Designing a minibinder against a bacterial peptidyl-prolyl cis-trans isomerase

The site on this bacterial peptidyl-prolyl cis-trans isomerase posed a mixed chemical problem. A binder had to fit a pocket lined with aromatic side chains while accommodating the hydroxyl groups, backbone and charges around it. Nothing described here was made or assayed, and all structures and binding outcomes were computed.

Target sequence: MEETDSGLFIQVLQGGSGPPAGYGDEMGVHYTVWLPNGSKVDSSHDHDPPEPYPLILGSTSLIDGWVEGVTGMRMGERRKLVLPYDLAYGTEGRPPAIPAYSPLVFEVELADHIPAGEG

Starting binder, 73 residues: MSKEELKEFLKKKEKLLNEFGGRNVLMSLQINSLKNLEQLNEFIEEKERMMSRRPIFPGGKKEFRKIIKKVFQ

Predicted complex (target, then binder):
Amino acid sequence: MEETDSGLFIQVLQGGSGPPAGYGDEMGVHYTVWLPNGSKVDSSHDHDPPEPYPLILGSTSLIDGWVEGVTGMRMGERRKLVLPYDLAYGTEGRPPAIPAYSPLVFEVELADHIPAGEG
Amino acid sequence: MSKEELKEFLKKKEKLLNEFGGRNVLMSLQINSLKNLEQLNEFIEEKERMMSRRPIFPGGKKEFRKIIKKVFQ
């Protein structure tokens, strides 16, 4: 597992294929997120309906940890991301689901990818 | 940003976080990162555009639009 400059930890769990995700690309990701104690907080697979979450790599609202964590992903690739609390909900948390000072553990899969300039 | 704009922004941001809270952590993290009303409006437009361009988001688009209408009515 690799630590980035922001303090994010990244581990590739399964490689993917096709072009790597870059800035400006549109992505659809499936994810599951846990607290460090193993409690599952959320999963896109459990939503109704279960759809990938849409994001743009480089959006001003996409926190730096996520930008670092998903840049370079290829279709079907799965990654584990460990966000320290300052890249998540910080000192406040978002009670009751996310305590103060809580890191978050994500598993992310790239399920849809439109490279910038296609569309 | 004016004091009135900041108040409006914080109110709408908190309403959105309450609507998505616990049920969509990634959406909530993105909303939590927003700093002003301009960024909030840009975020909403971006999500609607993405969800409109790809058929794989039709359920998420319906729920998203419902929540946006509720918060911004």

In the starting model, binder helix 2 placed Val25, Leu26 and Leu29 in the pocket. Helix 3 lay along the target strand from Tyr53 to Ile56, and helix 1 reached target Arg94. Each variant was built on the running best, initially this design.

Adding Met50Arg to binder helix 3 was predicted to make binding far weaker. The methionine had rested against target Glu26, Pro54, Leu55 and Ile56, and the variant could not be placed reliably. Despite the nearby glutamate, this largely nonpolar patch probably could not accommodate a charge.

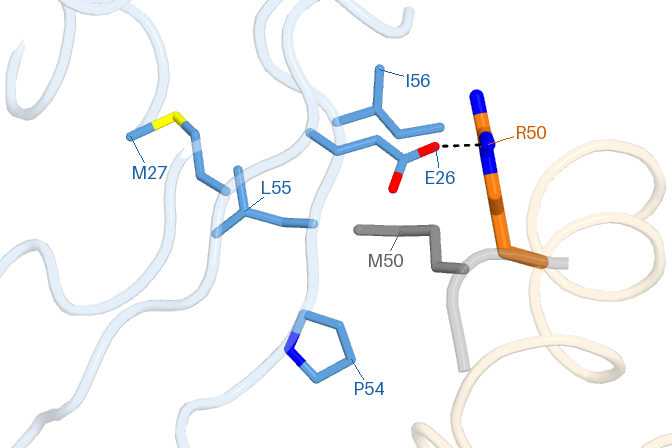
Met50Arg, with the old side chain in gray, the new one in orange, and target residues including Glu26, Pro54 and Ile56 in blue. Only one of the repeated predictions is pictured each time, with dashes for its possible hydrogen bonds; the discussion ignores those that don't recur across predictions.

Gly59Lys, in helix 4, made the design bind far worse in the prediction. The glycine backbone had hydrogen-bonded to target Glu51. Lysine might have paired with that acid, but no convincing complex emerged, suggesting that the position needed glycine's small size or backbone freedom.

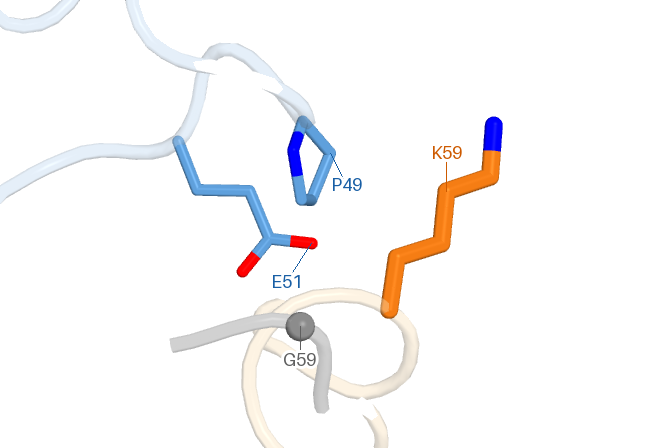
Gly59Lys beside target Pro49 and Glu51.

Introducing Leu29Trp, Leu34Gln, Glu46Leu and Lys47Trp brought a steep decline in modelled binding. Binder Leu29 had nestled against target Ala88, Tyr89 and Phe106, and Leu34 against target Ser61. Binder Glu46 had hydrogen-bonded to target Ser59, and Lys47 to target Tyr53 and the Pro54 backbone. Crowding and lost hydrogen bonds were both plausible causes, but no single mutation could be blamed.

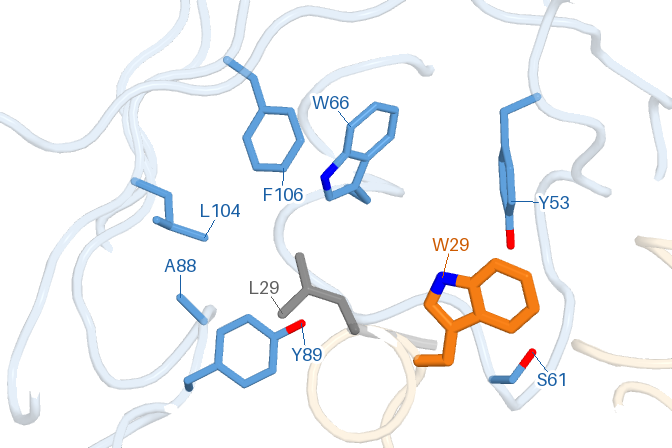
Leu29Trp laid onto the earlier pose, among target Trp66, Ala88, Tyr89 and Phe106.

Engineered together into the running best, Glu14Trp, Asn18Val, Met27Asn and Pro58Glu greatly loosened predicted binding. The first two removed polar partners of target Arg94, the third replaced a nonpolar neighbor of target Tyr53, and the fourth put an acid near target Glu51. With no dependable structure, their effects could not be separated.

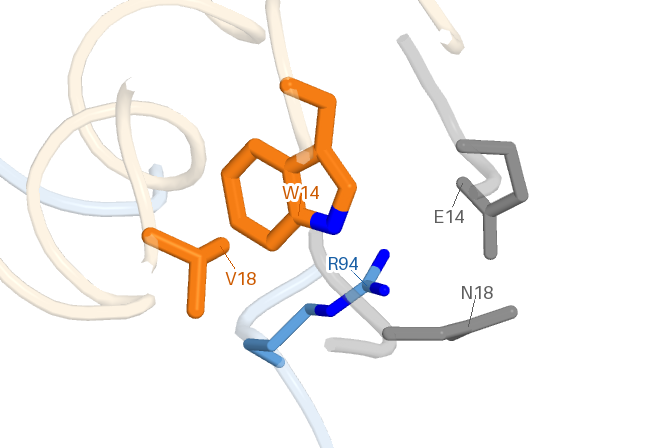
Glu14Trp and Asn18Val laid onto the earlier pose, with target Arg94.

Against the target, the Glu14Met variant was predicted to perform on par with the running best. Helix 1 lost its salt bridge to target Arg94, and binder Leu17 also left that arginine. The salt bridge therefore seemed dispensable, as ion pairs competing with water often are. The mutation was not kept.

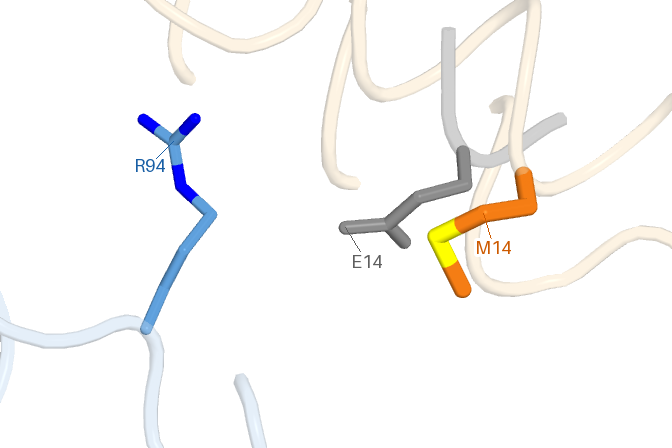
Glu14Met near target Arg94.

Adding Val25Ala was expected to leave binding about the same. Alanine gave up valine's packing against target Val33 but stayed on Asp42, and its backbone traded a hydrogen bond with target Tyr89 for one with Tyr31. Shifts elsewhere, including a new bond from binder Glu42 to target Thr60, may have compensated. Valine was retained.

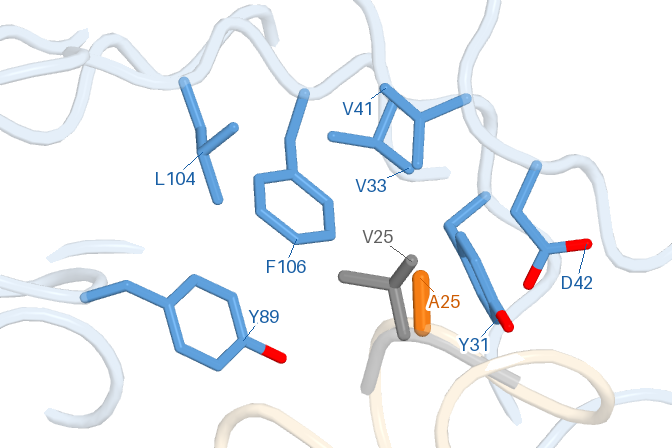
Val25Ala among target Tyr31, Val33, Asp42 and Tyr89.

Glu46Pro made computed binding far worse. The glutamate had touched target Ile56 and hydrogen-bonded to Ser59. Proline could not offer that bond and, lacking a backbone amide hydrogen, probably disrupted helix 3 from within.

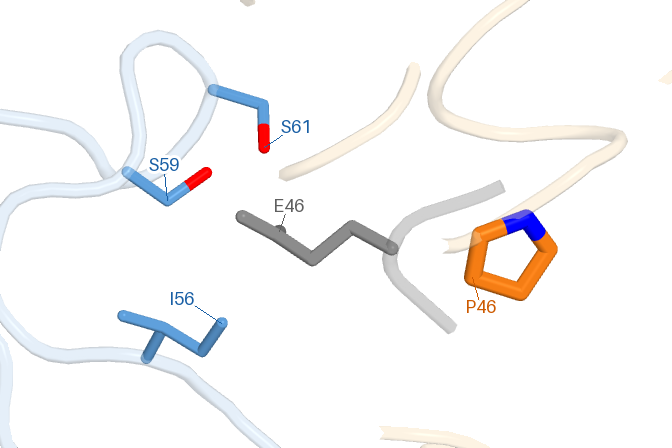
Glu46Pro laid onto the earlier pose, near target Ile56, Ser59 and Ser61.

Introducing Leu26Pro gave an improvement in predicted binding, and this variant became the running best. Like leucine, proline lay against target Tyr31, Tyr53 and Trp66. The contacts did not explain the gain, since hydrogen bonds to target Tyr89 and Ser61 were lost elsewhere. Proline is well tolerated in the first turn of a helix, where this one sat, and its rigid ring may have suited the aromatic pocket of a prolyl isomerase.

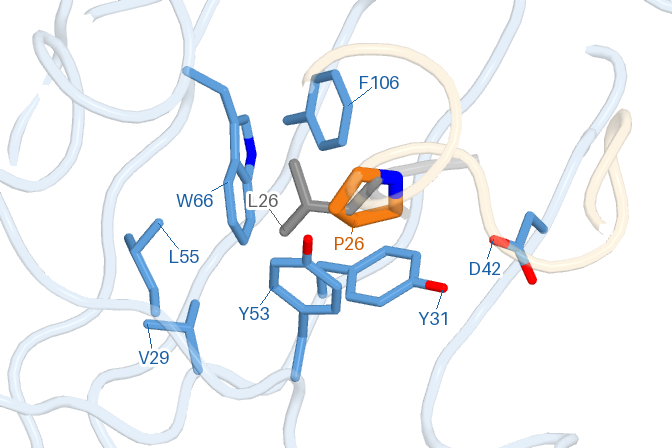
Leu26Pro among target Tyr31, Tyr53, Trp66 and Phe106.

Engineered into the running best, Gly22Thr tightened modelled binding and was carried forward. In the loop before helix 2, glycine had only grazed target Val41 and Asp42, whereas threonine settled against Val41, Ala97 and Ile98. Covering this nonpolar patch probably accounted for the gain. Elsewhere, binder Pro58 met target Glu51, while binder Glu46 left target Ile56.

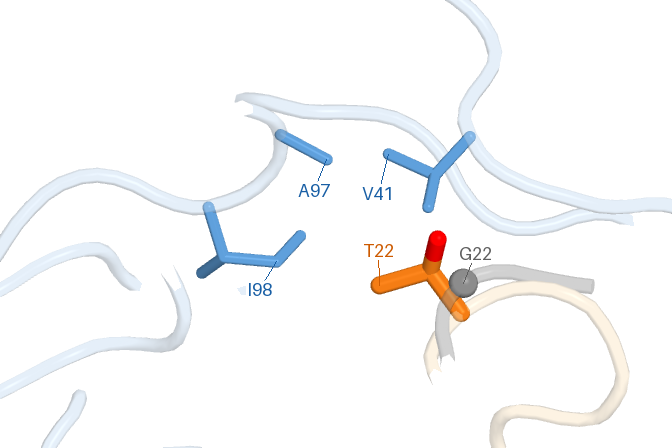
Gly22Thr beside target Val41, Ala97 and Ile98.

The variant carrying Asn24Ser, Val25Thr, Ser28Gly and Met51Lys performed far worse than the running best in the prediction. Binder Asn24, Ser28 and Met51 had contacted target Tyr53, Tyr89 and Pro54, respectively, and Val25 had sat against target Val33, Asp42 and Tyr89. A hydroxyl in the pocket, a helix-loosening glycine or a charge against proline could each have contributed.

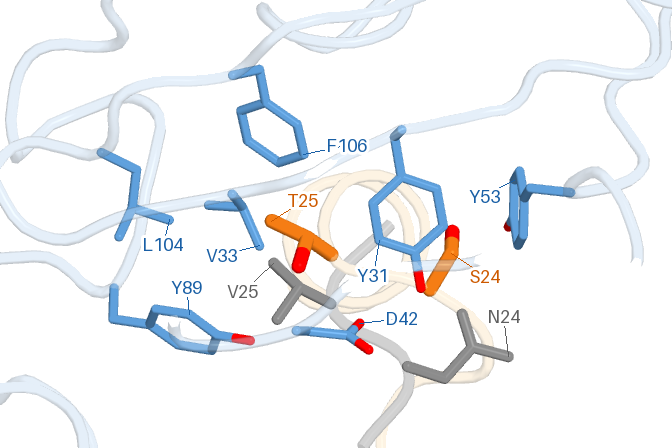
Val25Thr and Asn24Ser laid onto the earlier pose, near target Val33, Asp42, Tyr53 and Tyr89.

Adding Arg23Asn, Lys47Arg, Arg53Met and Phe57Trp was predicted to weaken binding sharply. Binder Arg23 had made a backbone hydrogen bond with target His47, and Lys47 had bonded to target Tyr53 and Pro54. Methionine could not preserve the salt bridge from binder Arg53 to target Glu26, and tryptophan may have been too large for the place of Phe57 on target Pro52 and Pro54. The individual costs remained unknown.

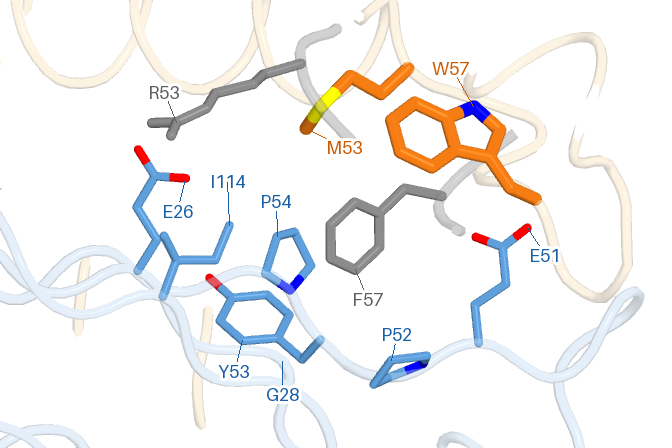
Phe57Trp and Arg53Met laid onto the earlier pose, near target Glu26, Pro52 and Pro54.

Together, Glu14His, Leu17Tyr, Ser28Ala and Gly59Arg made the modelled design bind much worse. The first two lay near target Arg94 and the third against target Tyr89. No trustworthy arrangement was found, but the earlier lysine result made the loss of binder Gly59 a reasonable, unproven suspect.

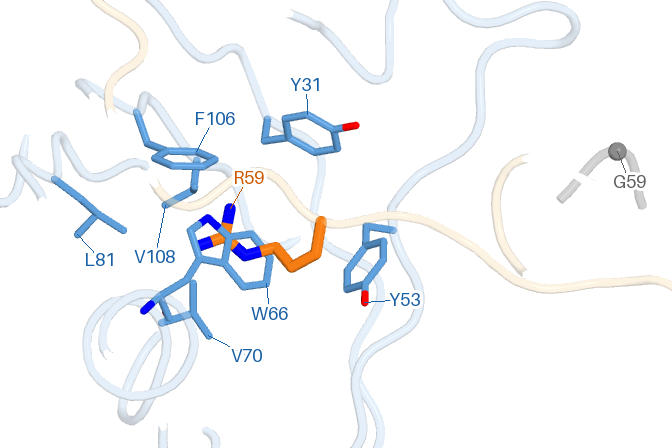
Gly59Arg laid onto the earlier pose, with target residues including Tyr31, Tyr53 and Trp66.

Introducing Met50Ile produced no real shift in predicted binding, so methionine stayed. Isoleucine lost contact with target Met27 but still covered Glu26, Pro54, Leu55 and Ile56. Set beside the arginine variant, this suggested that nonpolar character mattered more here than exact shape.

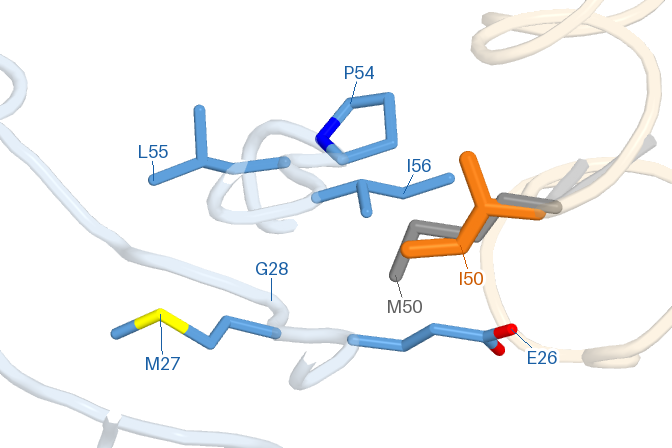
Met50Ile beside target Glu26, Met27, Pro54, Leu55 and Ile56.

Engineered into the running best, Lys11Glu, Gln30Glu, Pro55Asp and Gly60Leu tightened computed binding, and all four were kept. Binder Glu30 preserved glutamine's hydrogen bond to target Tyr53, added one to Ser61, and touched Leu62 instead of Val67. Binder Ser33, Leu34 and Phe43 also regained contact with target Ser61. Binder Leu60 kept the backbone bond to target Glu51 and added packing against Pro54, while positions 11 and 55 had no lasting contact before or after. A carboxylate accepting bonds from two hydroxyls and the extra nonpolar contact were both plausible contributors, though neither was tried alone.

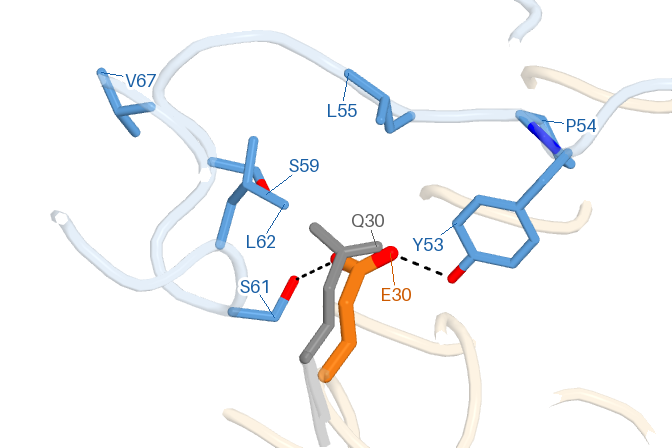
Gln30Glu among target Tyr53, Ser61, Leu62 and Val67.

The Arg54Gln variant was predicted to perform on par with the running best and was not adopted. In the loop after helix 3, glutamine still leaned on target Ile114 but lost the salt bridge to Asp112. This ion pair, too, appeared to contribute little.

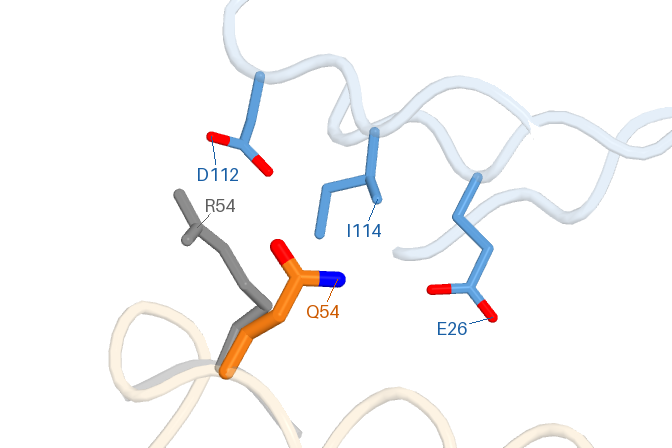
Arg54Gln near target Glu26, Asp112 and Ile114.

Adding Thr22Met was expected to make little difference to binding, and threonine remained. Methionine kept the contacts with target Val41 and Ile98 and also reached Arg94 and Ala97, while binder Ser28 slipped off target Tyr89. A small side chain apparently captured most of what this patch offered.

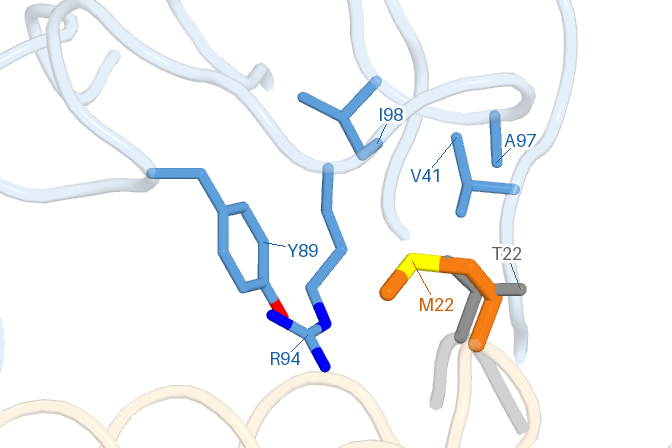
Thr22Met beside target Val41, Arg94, Ala97 and Ile98.

The best design overall carried Lys11Glu, Gly22Thr, Leu26Pro, Gln30Glu, Pro55Asp and Gly60Leu. It was predicted to bind far better than the start, with a confidently modelled interface.

Final sequence: MSKEELKEFLEKKEKLLNEFGTRNVPMSLEINSLKNLEQLNEFIEEKERMMSRRDIFPGLKKEFRKIIKKVFQ

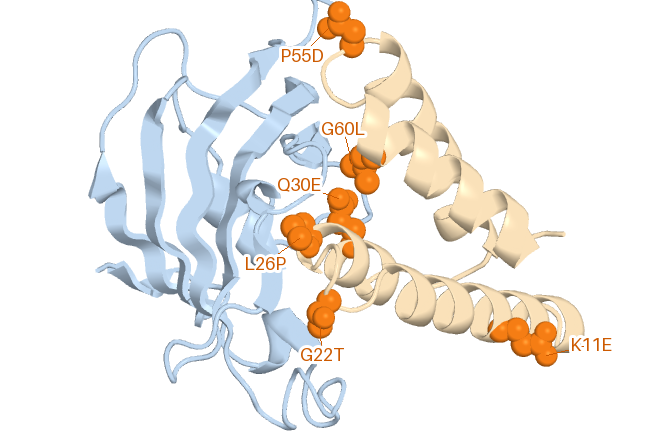
The final complex, with the target in pale blue, the binder in pale orange and the side chains that differ from the start as orange spheres.

Overall, the predictions favored a binder that filled the aromatic pocket with compact nonpolar residues: proline at 26, valine or alanine at 25, and the retained leucine at 29. Around the pocket they favored threonine or methionine at 22 against target Val41 and Ile98, methionine or isoleucine at 50 against the target strand, and glycine at 59. Binder Glu30, bridging target Tyr53 and Ser61, and Leu60 were supported only as part of a group, while the salt bridges from binder positions 14 and 54 each appeared optional. The changes to avoid were arginine at 50, a long basic residue at 59, and proline at 46 within helix 3.